# Editing a minibinder against a Clostridium winged helix-turn-helix domain-containing protein

Target sequence: MEAVIRRINAQDEELKLSFEDILIDTTCFKVWVGGKDIELTSKEFEILKIFIENKGRILTREIILNQLWGYDFYGDARVIDTHIKNLRCKLKIDYIKTIRGVGYKLEK

Starting binder, 78 residues: SDPEDEEIIRLFYELLRRLYDKLKDLIRNGDPNDPKVIAEKRRLRKRAERAYREVRRAYPGHDLSEIDELYNAMMRLQ

The predicted pose of the binder on its target:
Amino acid sequence: MEAVIRRINAQDEELKLSFEDILIDTTCFKVWVGGKDIELTSKEFEILKIFIENKGRILTREIILNQLWGYDFYGDARVIDTHIKNLRCKLKIDYIKTIRGVGYKLEK
Amino acid sequence: SDPEDEEIIRLFYELLRRLYDKLKDLIRNGDPNDPKVIAEKRRLRKRAERAYREVRRAYPGHDLSEIDELYNAMMRLQ
């Protein structure tokens, strides 16, 4: 029993990601900022996860689109801008920087 | 170069590669006069062009020669 629980807990710890005061749990789609629980939509959570996995790197609209919808996306790439706006508003952070004409970057 | 930047650049390459392969398939197997085939070819080219523009702007100091070659090959397709 304990060996099974230890493996499960180790796996769960690998699925928790953080950046500064942001913590996410990818198994249950939970997000905290400064210890406060924040409710995100599924797409907002996935975008935040992508940023934390790639902190300090420029993520363009097309890369974010590819990660969320693949190459079968038929809509307007500017939908990414709307999700970023909503995510910033909900998290009340300034860590997601706009790189004009290129995309976005997670950095302090 | 930074190993993390190389990972993102590989994602761009994989995206462009998928778009290129789909475009080649459409050209070889699609009816060139079918409006749906014409529209899909245009969509694939526009996504590739956008992705290429983005990686060039985002990573201007990196070796993008493989991406350049792939994009140029894609743009030469009929």

All structures and binding changes here come from computational predictions rather than measurements.

1. L19→N binding outlook: likely negative. In binder helix 1, L19 only grazes the target's Y71, and with asparagine there the complex cannot be modelled reliably. So faint a contact hardly explains the setback, and the starting design stays.

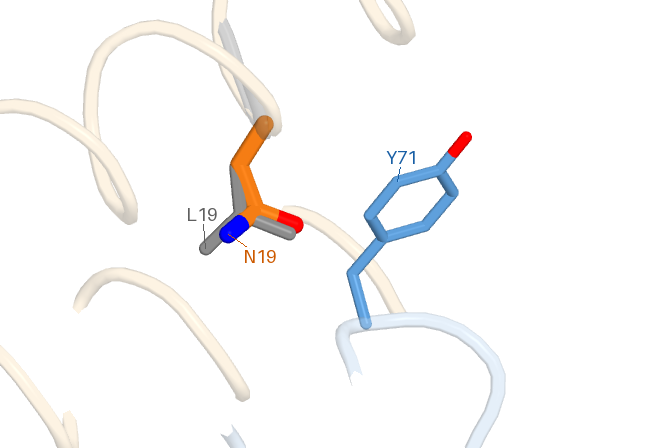
L19→N overlaid on the earlier pose near target Y71, with the old side chain gray, the new one orange and target residues blue. Each close-up shows one of several predicted models, with close polar atoms joined by dashes; the text counts only contacts that most of the models share.

2. In the presence of L11→F, predicted binding appears diminished. L11, in helix 1, lightly brushes the target's I63 and Q67. The mutant has no dependable pose, perhaps because a rigid ring fits poorly there, and leucine remains.

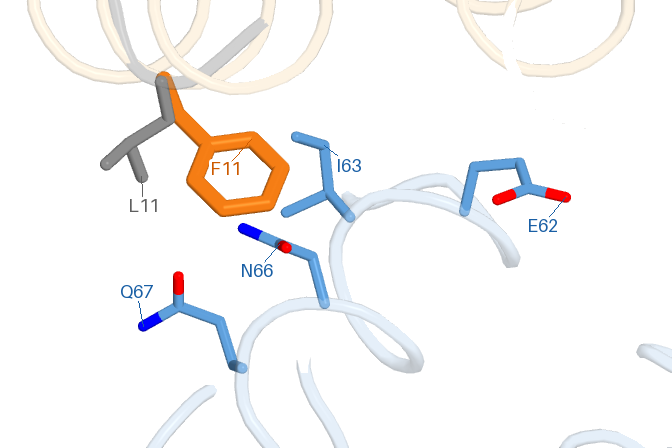
L11→F overlaid on the earlier pose, with target E62, I63, N66 and Q67.

3. Predicted consequence of F12→H: greatly strengthened binding. In helix 1, F12 rests against the target's T60 and I63. Histidine keeps that packing and adds a hydrogen bond to T60, while binder E54 loses its bond to T60 and gains one to the target's R61 backbone. A polar ring plausibly suits this mix of hydroxyl and hydrocarbon. This mutant becomes the best design so far.

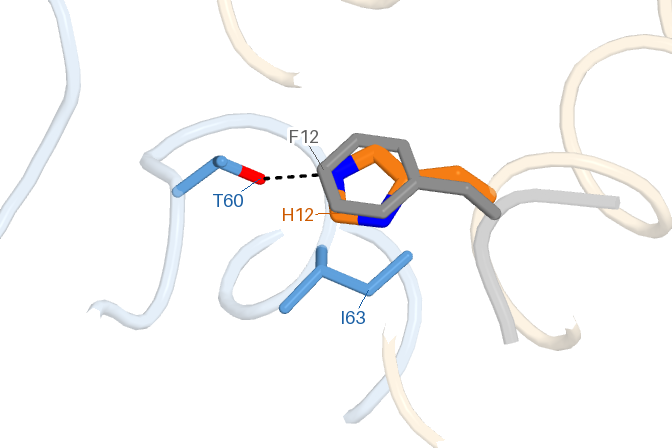
F12→H beside target T60 and I63.

4. When you put E4→Y/L11→R/R57→G into the binder, predicted affinity falls. In helix 1, Y4 lies against the target's R57 without glutamate's salt bridge, and R11 leans on target I63. In helix 2, glycine gives up most of the binder's contact with target V102. Binder R50 also trades its salt bridge with target E62 for one with D76, near the like-charged R78. No single edit can be blamed, and none is kept.

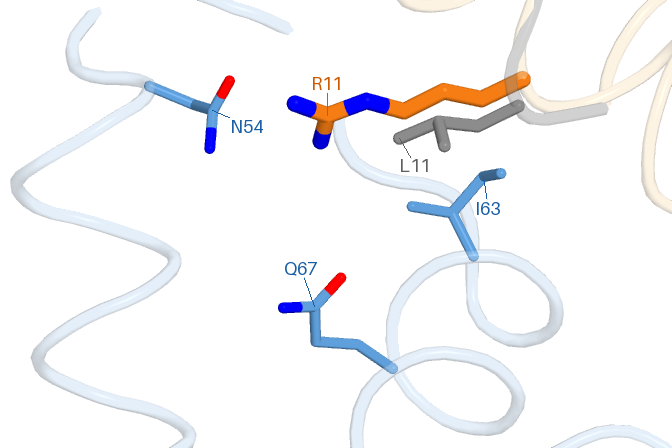
L11→R with target N54, I63 and Q67.

5. L19→R binding outlook: likely neutral. Arginine replaces a faint touch on the target's Y71 with a salt bridge to its E62. However, binder I8 loses contact with target R57, and binder R47 rearranges its contacts, which may offset the gain. The best design so far is unchanged.

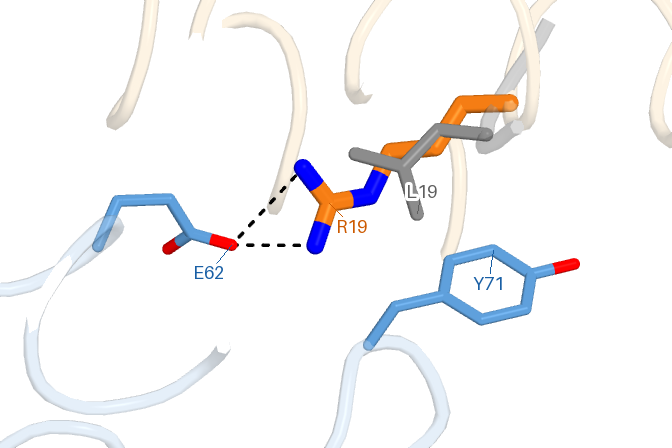
L19→R with target E62 and Y71.

6. In the presence of R57→A, modelled binding appears essentially unaffected. The binder's arginine lies against the target's V102, which alanine scarcely reaches, so this contact seems to contribute little. The edit is not adopted.

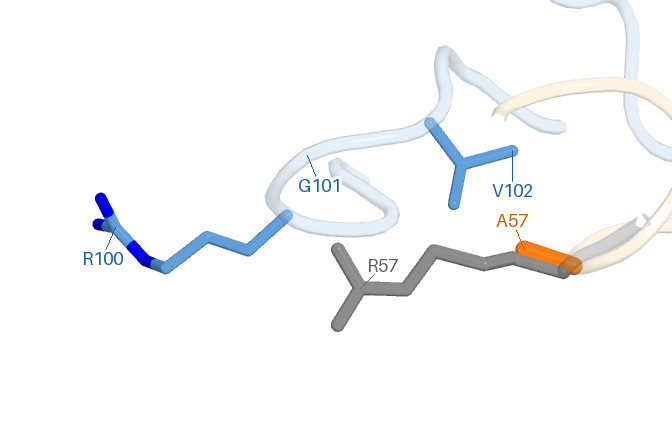
Binder R57→A near target R100, G101 and V102.

7. Predicted consequence of Y59→R: greatly weakened binding. From a binder loop, Y59 hydrogen-bonds to the backbone of the target's I58. The mutant cannot be placed with confidence. Arginine may serve that bond poorly or be repelled by the target's nearby R57, so tyrosine stays.

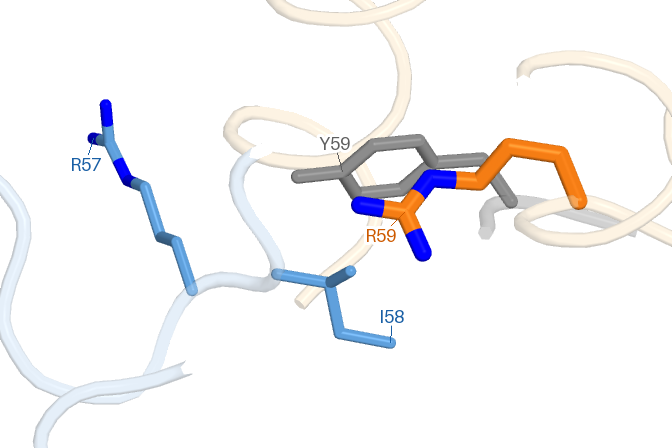
Y59→R with target R57 and I58.

8. When you put L11→E/R50→K/E54→M into the binder, expected affinity drops sharply, and no reliable pose emerges. In helix 2, R50 forms a salt bridge with the target's E62, while E54 hydrogen-bonds to the backbone of target R61 and E62. Methionine's side chain cannot replace those bonds, and E11 would bring charge near the target's hydrophobic I63. Any of the edits could contribute, and all are dropped.

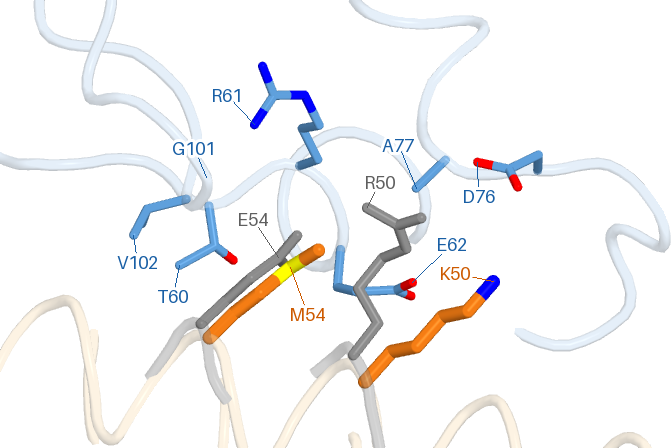
E54→M and R50→K with target T60, R61, E62, D76, A77, G101 and V102.

9. E4→G binding outlook: likely strongly positive. Early in helix 1, E4 forms a salt bridge with the target's R57, which glycine hardly touches. The contacts do not explain the gain, though a flexible backbone might let this end of the helix settle more comfortably. The mutant, carrying G4 and H12, is now the best design so far.

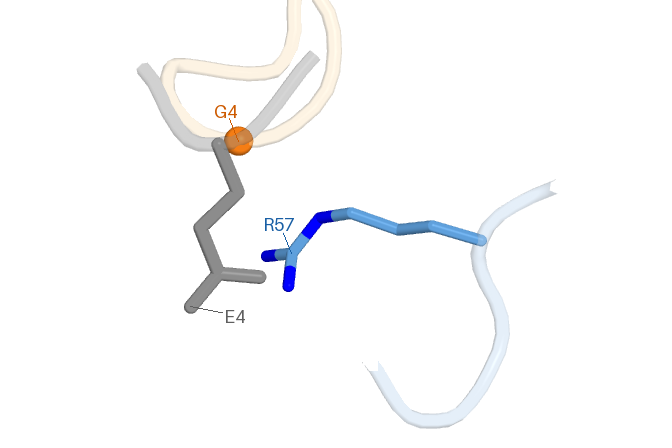
E4→G beside target R57.

10. In the presence of R50→A/A51→H/R57→N, predicted binding appears greatly diminished, with no trustworthy pose. All three sit in helix 2. Alanine cannot keep R50's salt bridge to the target's E62, and histidine may crowd the spot where A51 meets that same residue. Binder position 57, beside target V102, tolerated alanine earlier, so the other edits are likelier causes. None is carried forward.

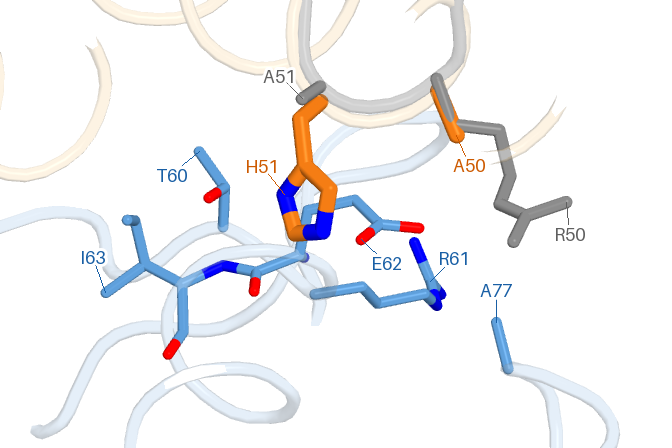
A51→H and R50→A overlaid on the earlier pose, with target T60, R61, E62, I63 and A77.

11. Predicted consequence of K22→R: preserved binding. In helix 1, K22 just reaches the target's Y71, and arginine makes no lasting contact with the target. The charge is the same and little is lost, so the best design so far stands.

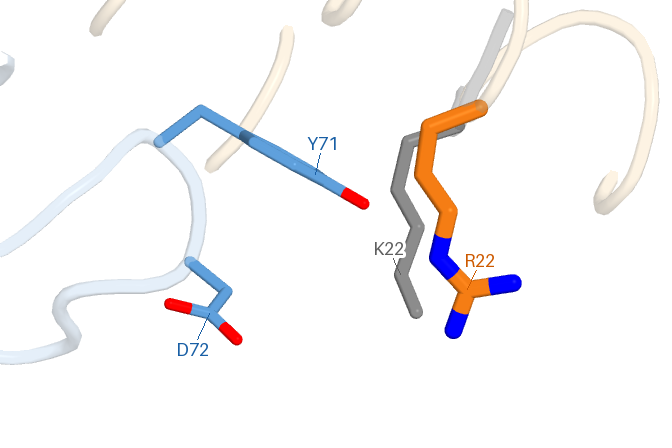
K22→R near target Y71 and D72.

12. When you put G4→E/D5→F/A51→R into the binder, computed affinity falls steeply, and the pose becomes uncertain. G4 and D5 only skim the target's R57, while A51 sits against its E62. Restoring glutamate presumably undoes the earlier gain, and arginine may be too large for position 51 despite its complementary charge. The effects cannot be separated, and the mutant is discarded.

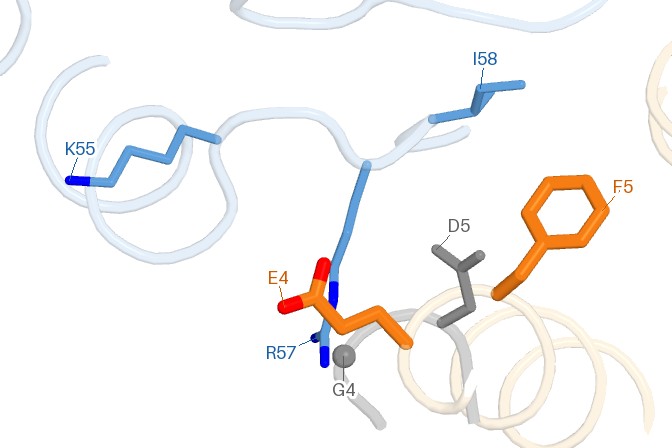
G4→E and D5→F with target K55, R57 and I58.

13. I8→V binding outlook: likely negative. From helix 1, I8 nestles against the target's loop residues R57 and L59. Valine, one carbon smaller, keeps only the L59 contact. Thinner packing probably explains the decline, even though binder K22 settles against target Y71. Isoleucine is retained.

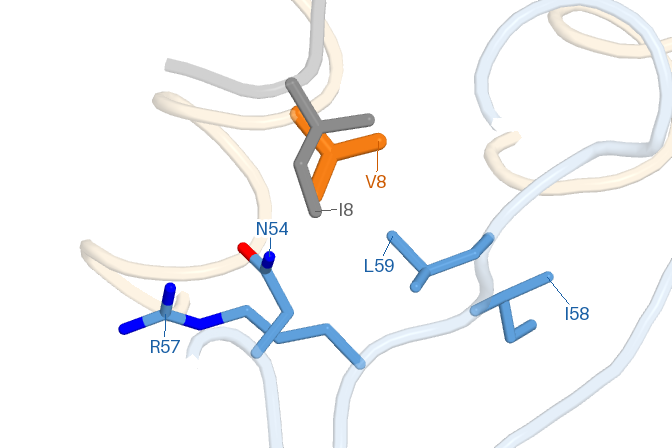
I8→V with target N54, R57, I58 and L59.

14. In the presence of R18→Q, predicted binding appears about the same. Both side chains reach from helix 1 to lie against the target's Y71, suggesting that this contact needs no positive charge. Binder R43 gains a salt bridge to target D72 without evident benefit, and R18 stays.

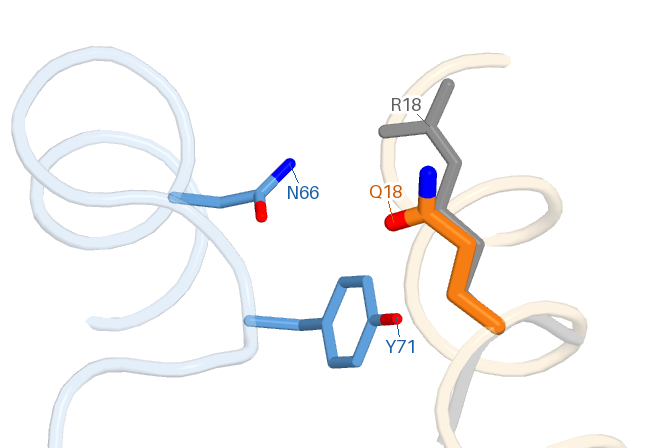
R18→Q with target N66 and Y71.

15. Predicted consequence of L19→R/E40→R/R43→F: strengthened binding. R19 again pairs with the target's E62. In helix 2, position 40 exchanges contact with target Y74 for a salt bridge to D72. F43 gives up arginine's hydrogen bonds to the backbone of target Y71 and F73 and settles against F73 and Y74, while binder R47 now bonds to the F73 backbone. The new pair plausibly matches this loop's acidic and aromatic side chains. L19→R alone was neutral in an earlier design, but no edit can be credited individually. All three enter the best design so far.

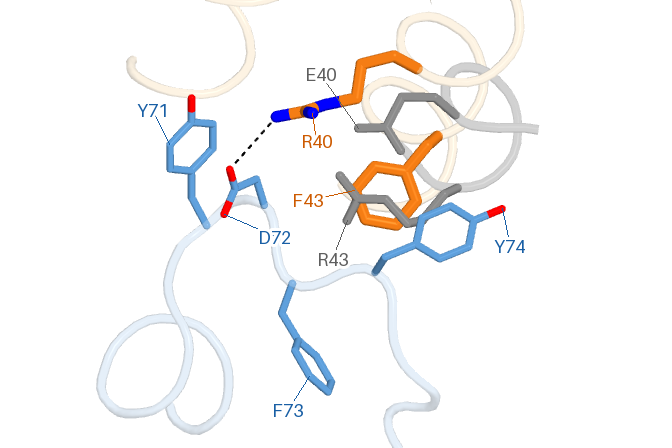
R43→F and E40→R with target Y71, D72, F73 and Y74.

16. When you put I8→E/L11→H/A58→L into the binder, modelled affinity falls a long way, leaving no convincing pose. I8, L11 and helix 2's A58 meet the target's hydrophobic L59, I63 and I58, respectively. Polar replacements may spoil the first two contacts, and leucine may overfill the third. The cause remains unresolved, and the edits are set aside.

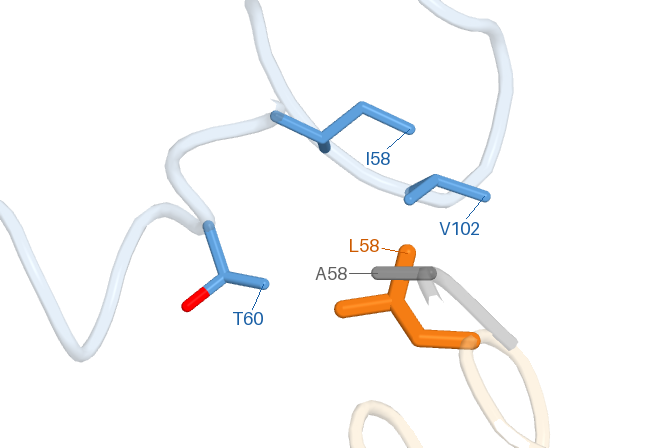
A58→L with target I58, T60 and V102.

17. K22→R binding outlook in this newer design: likely neutral. Lysine now rests against the target's Y71, whereas arginine only brushes it. The lighter contact seems to matter little, and lysine stays.

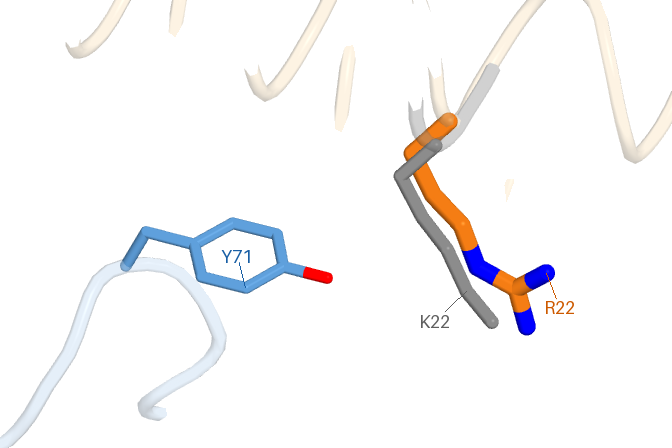
K22→R beside target Y71.

The best design overall is mutant 15, carrying E4→G/F12→H/L19→R/E40→R/R43→F. Its interface is modelled with confidence, and it is predicted to bind far better than the starting design.

Final sequence: SDPGDEEIIRLHYELLRRRYDKLKDLIRNGDPNDPKVIARKRFLRKRAERAYREVRRAYPGHDLSEIDELYNAMMRLQ

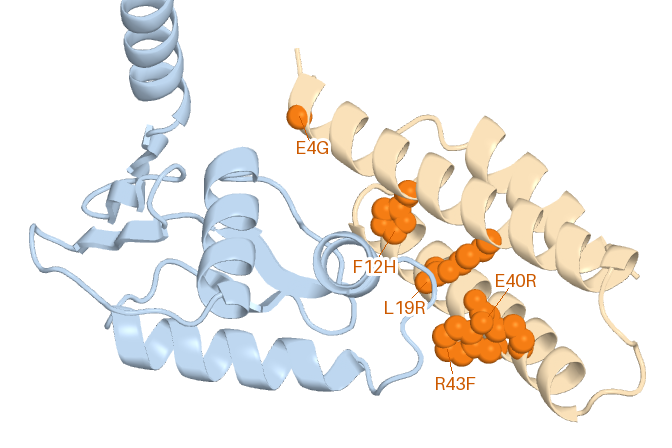
The final complex, with the target pale blue, the binder pale orange and side chains that differ from the start as orange spheres.

The predictions favor a binder that combines close packing with well-placed hydrogen bonds along the target's stretch from I58 to I63. That means histidine at binder position 12 for target T60 and I63, isoleucine at 8 for L59, leucine at 11 for I63, and tyrosine at 59 for the I58 backbone. The favored design also surrounds target E62 with arginines at 19, 47 and 50, keeps E54 for backbone hydrogen bonds, and meets the target's D72, F73 and Y74 with R40 and F43, though these choices are mostly untested singly. Glycine is preferred to glutamate at binder position 4, while 18, 22 and 57 tolerate some change.

The predictions argue against valine at binder position 8, phenylalanine at 11, asparagine at 19 and arginine at 59. More tentatively, because the edits came in groups, they discourage enlarging A51 or A58, replacing R50 or E54, and putting polar side chains at 8 or 11. An extra salt bridge alone does not assure better predicted binding to this target.